Mutating a minibinder against a Paenibacillus alvei DUF4183 protein

The target is a DUF4183 domain-containing protein from Paenibacillus alvei.

Target sequence: MRDSNGVIHVTARPWDIAITFGYPPGGDKTISVDDVFPPSGCTLIFPTPPLPTHPPEQVLKAETFQYITKSDGIKTTYTNDDTLMQYESSVIVDPATVSYTNLFINGMIQPPITYKVFTGVLIIDSIPEKGVPITLQFIRILQTGQG

Starting binder sequence: SHYEEDMRRIRRLRRLVRELDRNIDELIRMLEEGDASQDEIMRTIREIDSLEEQIMEVIEQLNQ

Modelled complex:
């Protein structure tokens, strides 16, 4: 007699592995490996406060640069050693030195909760398919009068 | 039997995934606190890489 439910889960970050056995025990099995992602959030609508009076808006200039690598299909921790220099990849800078970041995996922007950035280290909550490009974009918004 | 071998592999897989999760949490702690040497950080990254490779090996064995 196989285990009563026929499905065994092994779940921890970033792995959610399901193993299904055919009946009887020792029969065919199916293995599924999924990334663990938070679900899309819902938007709550609240009454907005009155708009404040403010001076005419300015468009601030921004600097952008990006760390570029590719997935090996296995690892979730990326370092400066994984740069792809042929794409003029930057290193992974201290995120405190920029205004914000965007992470793209296969051209798809990732929710900020799915990754962490530190000087020289990017940690993601997924295992992209081997060869998939990974781009960590850094955006530095410049103060007025800096040029 | 193949089923018994697969059960041993699944138990190993569970241990590896727990150890991986622990090492990722420790890496994040070291990087947030900033009190770890570069050698300690890189050692932990190499351990994470090793665990991820071992997990993939077990998955391949289960696919046989």
């Amino acid at each position: 007699m196989r285990d009563s439910n026929g499905v065994i889960h092994v779940t921890a970050r970033p792995w959610d592995i399901a193993i299904t056995f055919g009946y009887p025990p020792g029969g065919d099995k199916t293995i599924s490996v999924d990334d663990v992602f938070p679900p899309s959030g819902c938007t709550l609508i609240f009454p907005t406060p009155p708009l404040p009076t403010h001076p005419p808006e300015q468009v601030l200039k921004a600097e952008t640069f990006q760390y570029i690598t590719k997935s090996d299909g296995i690892k979730t921790t990326y370092t400066n050693d994984d740069t792809l220099m042929q794409y003029e990849s930057s290193v992974i800078v201290d995120p405190a030195t920029v205004s914000y970041t965007n992470l793209f995996i296969n051209g798809m922007i990732q929710p900020p909760i799915t990754y962490k950035v530190f000087t020289g280290v990017l940690i993601i909550d997924s295992i992209p398919e081997k060869g998939v490009p990974i781009t960590l974009q850094f955006i530095r918004i410049l103060q007025t009068g800096q040029g | 039997s193949h089923y018994e071998e697969d059960m041993r592999r699944i138990r190993r897989l569970r241990r590896l995934v727990r150890e991986l999760d622990r090492n990722i949490d420790e890496l994040i702690r070291m990087l947030e606190e900033g009190d770890a040497s570069q050698d300690e950080i890189m050692r932990t990254i190499r351990e994470i890489d090793s665990l991820e490779e071992q997990i993939m090996e077990v998955i391949e064995q289960l696919n046989q």

All structures and effects on binding here are computed rather than measured, and reflect how a structure prediction model judges the interface.

The first candidate changes Glu52 to Met in the binder's second helix, and the predicted effect is negative. Glutamate lies against target Lys75 and hydrogen bonds to the backbone and side chain of target Thr76. Methionine trades these for packing with target Ile74 and Ile127, and the binder shifts, losing contacts with target Phe21 and Ile17. Hydrophobic contact seems a poor substitute for polar bonds here, so the starting design remains the current lead.

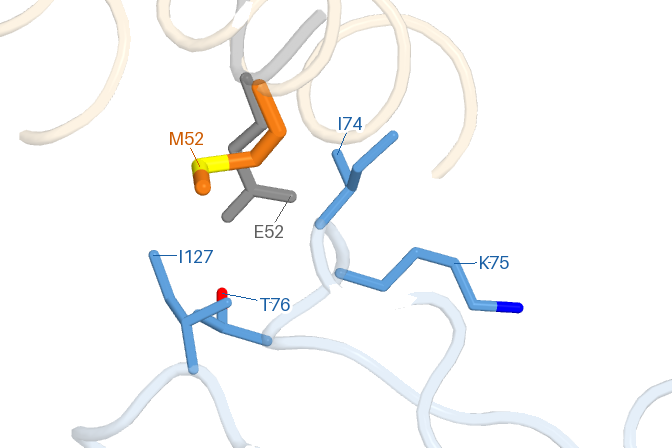
Glu52 to Met, with the old side chain in gray, the new in orange, and target Ile74, Lys75, Thr76 and Ile127 in blue. In every panel, a dashed line is a polar contact in that particular model; the text goes by what most predictions agree on, which may be fewer bonds.

Asp49 to Glu, a turn earlier on that helix, is predicted to be harmful. Aspartate only grazes target Lys75, while the longer glutamate packs against it, but binder Met56 loses target Trp15. The extra reach may disturb neighboring packing.

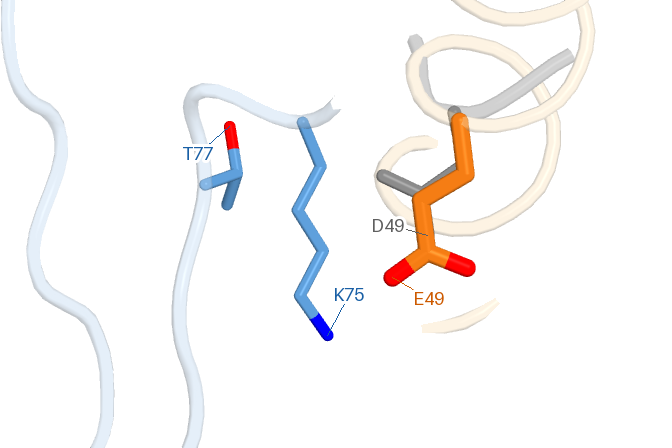
Asp49 to Glu beside target Lys75 and Thr77.

Pairing Ile24 to Gln, in the first helix, with Glu52 to Thr gives a large predicted loss. The binder can no longer be placed reliably. Its Ile24 only brushes target Arg13, so disrupting the bonds to target Thr76 is a tempting explanation, but either mutation could be responsible.

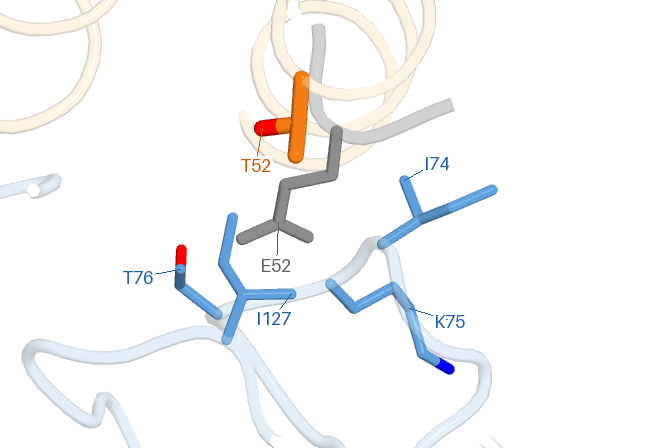
Glu52 to Thr with target Ile74, Lys75, Thr76 and Ile127.

With Asp6 to Glu in the first helix and Glu53 to Leu in the second, predicted affinity increases. Binder Asp6 contacts target Phe21 and forms a salt bridge with target Lys29, whereas Glu6 pairs with target Arg2 in a shifted pose. Binder position 53 only skims target Ile74 before and after, and some packing with target Trp15, Ile17 and Phe21 disappears. The new arrangement may suit the target better, though neither mutation can be credited alone. Both enter the current lead.

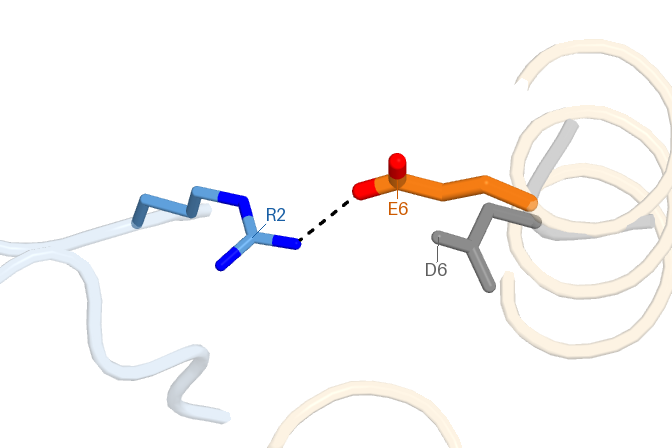
Asp6 to Glu near target Arg2, with the old binder laid onto the new pose.

Leu31 to Ser, late in the first helix, is predicted to be very harmful. Leucine rests on Phe118 and Val121 in the target's strands, and with serine no dependable binding mode emerges. A small polar group probably cannot cover this hydrophobic patch.

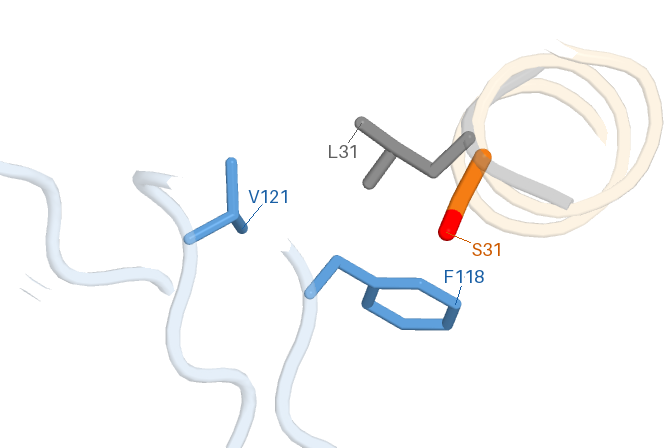
Leu31 to Ser, overlaid on the earlier pose, with target Phe118 and Val121.

Changing Glu52 to Gln lowers predicted affinity. In the current lead, this glutamate also forms a salt bridge with target Arg13. Glutamine keeps the hydrogen bonds to target Thr76 but loses the bridge, and binder Asp21 and Asp25 pair with the arginine instead. This suggests that charge matters at position 52 as well as hydrogen bonding.

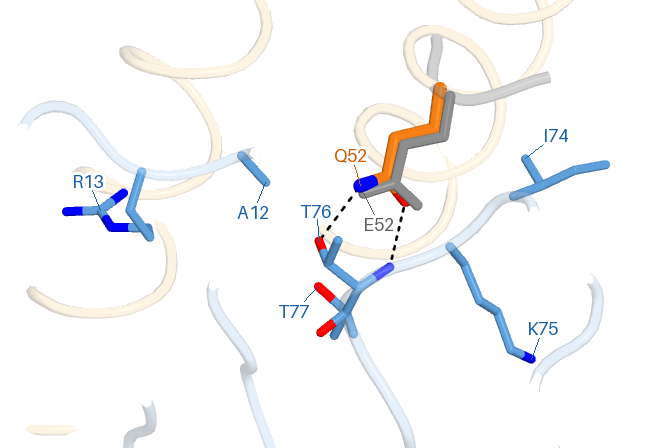
Glu52 to Gln among target Arg13, Ile74, Lys75 and Thr76.

For Leu27 to Ala together with Glu52 to Lys, the predicted effect is strongly negative. The complex is too uncertain to read. Alanine trims a first-helix side chain that meets target Ile123 in the starting design, and lysine brings positive charge toward target Arg13 and Lys75. Both could hurt.

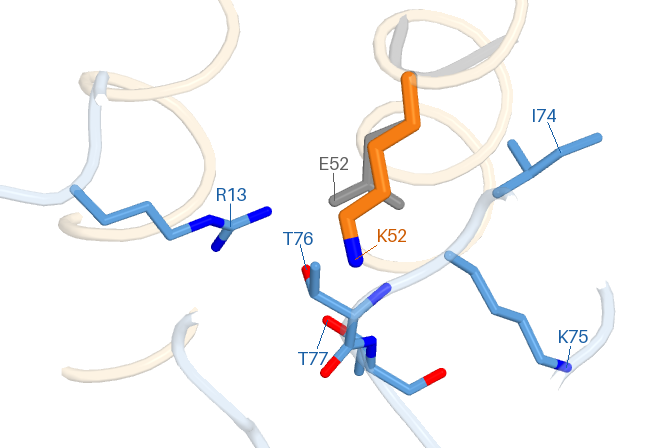
Glu52 to Lys, overlaid on the earlier pose, with target Arg13, Lys75 and Thr76.

Combining Ile24 to Leu with Glu52 to Gln brings a predicted loss. Binder residue 24 moves its contact from target Arg13 to Pro14, while the glutamine again holds target Thr76 without the salt bridge. Since the glutamine is unfavorable alone, all this shows is that leucine does not rescue it.

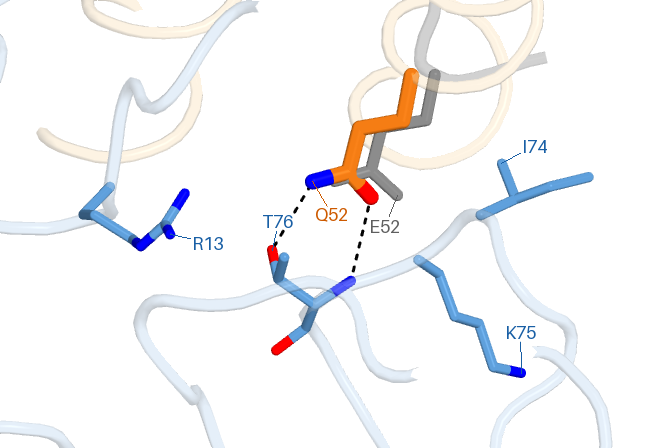
Glu52 to Gln with target Arg13, Ile74, Lys75 and Thr76.

Leu31 to Tyr makes predicted affinity fall sharply. Leucine's fit against target Phe118 and Val121 gives way to an unresolved pose. Tyrosine may be too bulky or too polar, and given the serine result, the patch seems to want a medium-sized hydrophobic group.

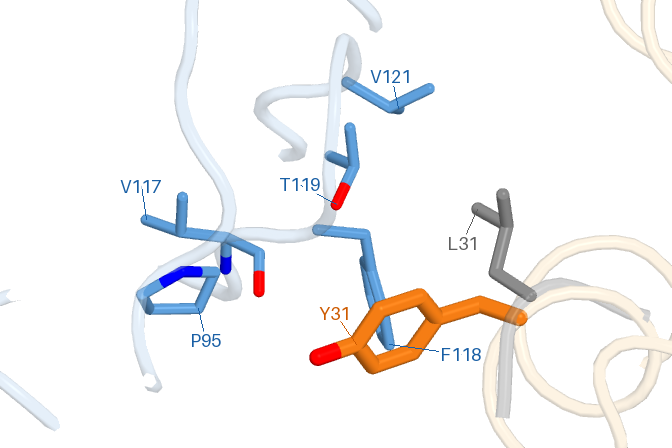
Leu31 to Tyr, overlaid on the earlier pose, with target Pro95, Phe118 and Val121.

The next candidate, Asp49 to Lys, produces a large predicted loss. Aspartate lightly touches target Lys75 and Thr77, and the variant has no trustworthy placement. Repulsion from Lys75 is plausible, but because glutamate also loses here, length may matter too.

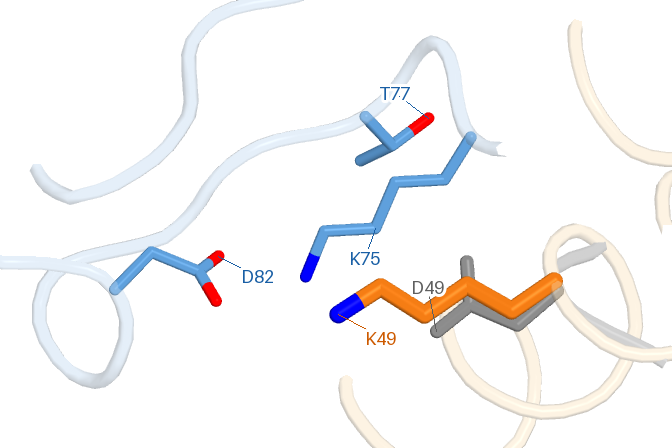
Asp49 to Lys, overlaid on the earlier pose, with target Lys75, Thr77 and Asp82.

Glu52 to Asp is predicted to be harmless, with no clear gain. Aspartate retains the hydrogen bonds to target Thr76 and the packing with Lys75, and adds contact with Ile74. Like glutamine, it lacks the salt bridge to target Arg13, so a negative charge near this loop may matter more than that particular pairing. The current lead keeps Glu52.

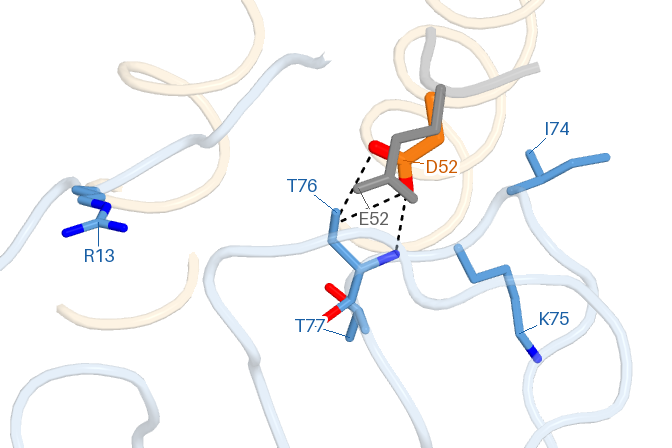
Glu52 to Asp among target Arg13, Ile74, Lys75 and Thr76.

Ile59 to Thr, late in the second helix, is predicted to be helpful. Isoleucine contacts target Val10, whereas threonine sits against target Ile8. Binder Asp25 gains a salt bridge with target Arg13, while binder Val17 and Ile45 lose some packing. A smaller, more polar residue may settle more easily beside this target loop, although the contacts give no clear cause. Thr59 joins the current lead.

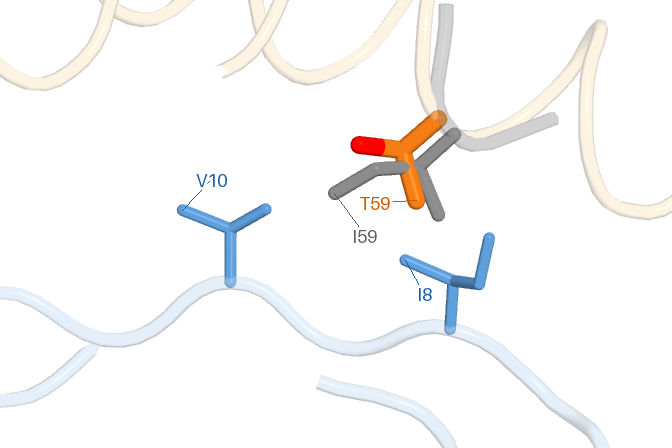
Ile59 to Thr beside target Ile8 and Val10.

When Ile48 to Met is paired with Leu62 to Phe, both in the second helix, predicted affinity decreases steeply. The isoleucine hardly reaches target Thr77, and the leucine lies against target Ile8. The replacements might crowd these sites, but without a credible pose or separate tests the cause stays open.

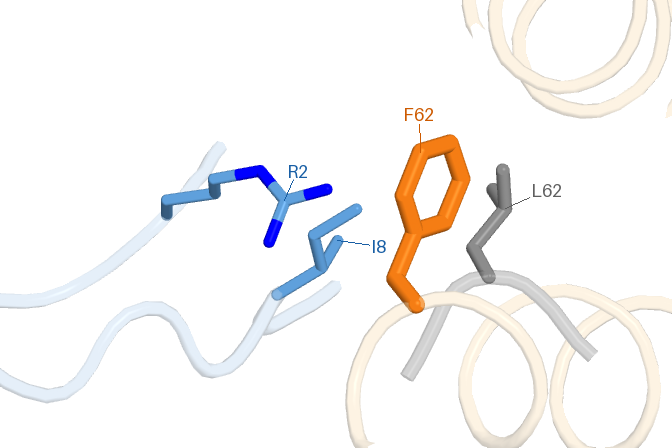
Leu62 to Phe near target Arg2 and Ile8.

Leu13 to Phe, in the first helix, has a negative predicted effect. Leucine packs against target Val10, but the ring finds no consistent partner. Binder Asp25, Ile28 and Thr59 also lose target Arg13, Trp15 and Ile8, respectively, which suggests that the extra bulk unsettles the wider interface.

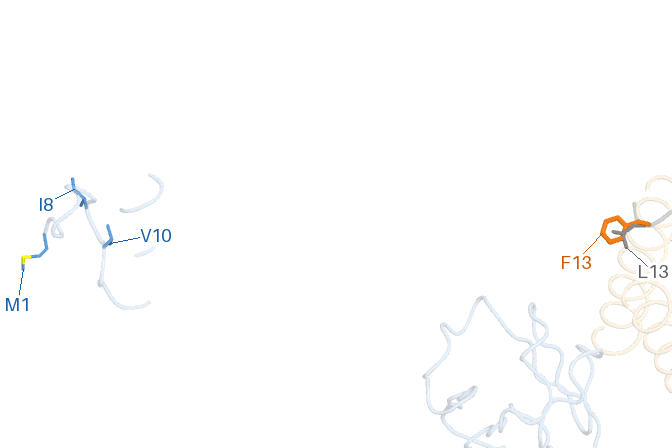
Leu13 to Phe with target Met1, Ile8 and Val10.

Glu52 to Tyr plus Asn63 to Asp is predicted to be very harmful. No bound arrangement is convincing. Both original residues hydrogen bond to the target backbone, glutamate at Thr76 and asparagine at Ile8, so the pair may loosen the middle and end of the second helix together.

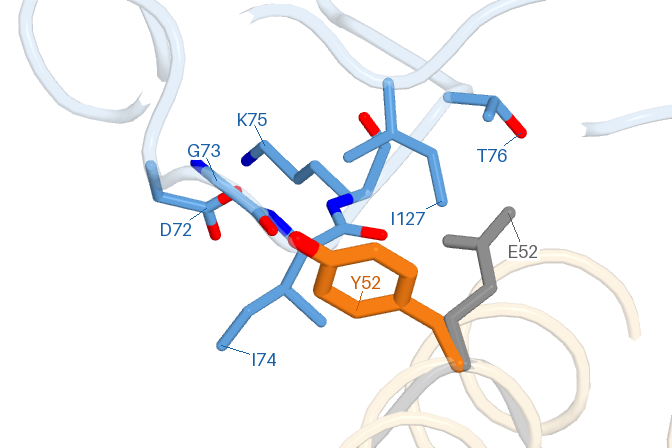
Glu52 to Tyr, overlaid on the earlier pose, with target Ile74, Lys75 and Thr76.

Ile24 to Ser yields a predicted gain. Isoleucine leans on target Trp15, while serine meets the neighboring Pro14. Binder Ile45 recovers target Thr79, although binder Asp25 loses its salt bridge and Thr59 loses target Ile8. A small side chain may leave more room for this target loop. Ser24 is carried into the current lead.

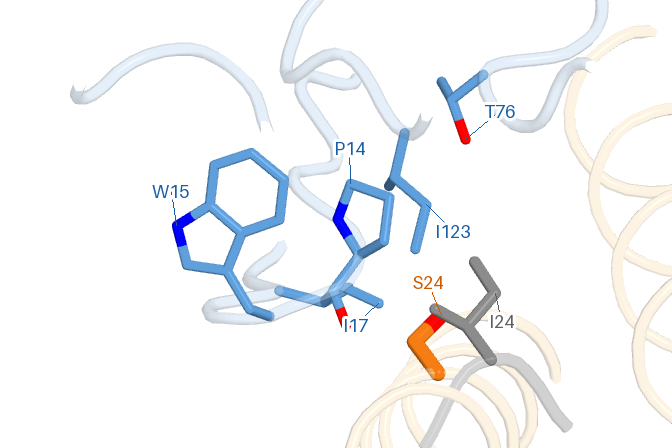
Ile24 to Ser near target Pro14, Trp15 and Ile17.

With Leu31 to Lys, the predicted effect is strongly negative. Packing against target Phe118 and Val121 is replaced by an uncertain pose. A charged tip probably suits this hydrophobic patch poorly, in line with the serine and tyrosine results.

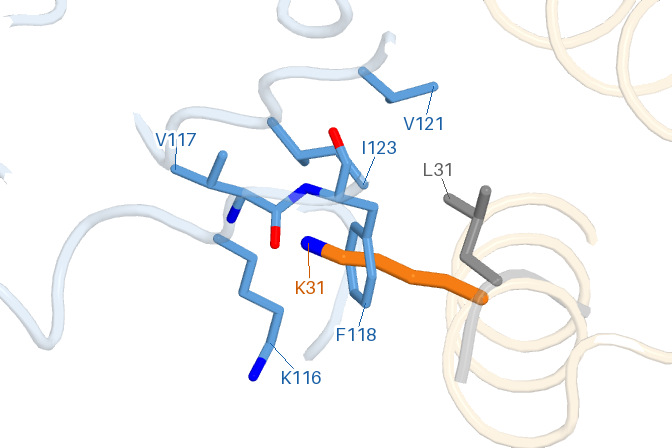
Leu31 to Lys, overlaid on the earlier pose, with target Lys116, Phe118 and Val121.

Glu6 to Phe decreases predicted affinity. Glutamate forms a salt bridge with target Arg2, which phenylalanine merely grazes, so the missing charge pair is the likely cost.

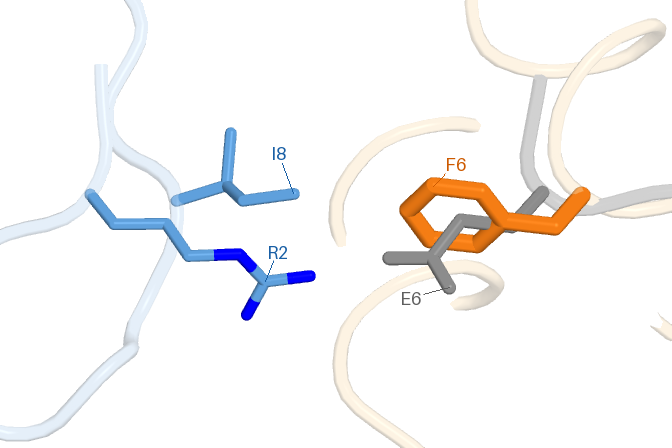
Glu6 to Phe beside target Arg2 and Ile8.

The best design overall carries Asp6 to Glu, Ile24 to Ser, Glu53 to Leu and Ile59 to Thr. It has a confidently modelled interface and a large predicted gain over the start.

Final binder sequence: SHYEEEMRRIRRLRRLVRELDRNSDELIRMLEEGDASQDEIMRTIREIDSLELQIMEVTEQLNQ

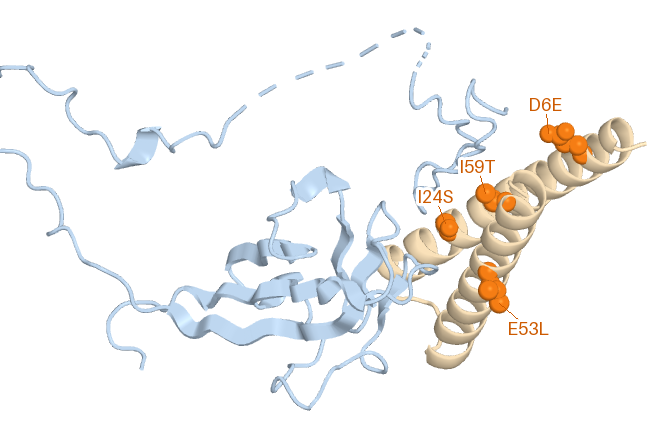
The final complex, with the target in pale blue, the binder in pale orange and the mutated side chains as orange spheres.

For this target, the predictions favor a binder with leucine at 31 against target Phe118 and Val121, and glutamate or aspartate at 52 to hydrogen bond with target Thr76 beside Lys75. They also favor glutamate at 6 for target Arg2, leucine at 13 for target Val10, the short aspartate at 49, and the small polar serine and threonine over isoleucine at 24 and 59.

Other modelled contacts support the interface but are not tested individually. Binder Ile28 meets target Trp15 and Lys116, binder Ile45 meets target Thr77 and Thr79, binder Leu53 and Met56 cover target Ile74, and binder Leu62 and Asn63 hold target Ile8. On the binder, the predictions argue against polar or charged groups at 31, removing the negative charge at 52, longer or positive side chains at 49, and phenylalanine at 6 or 13.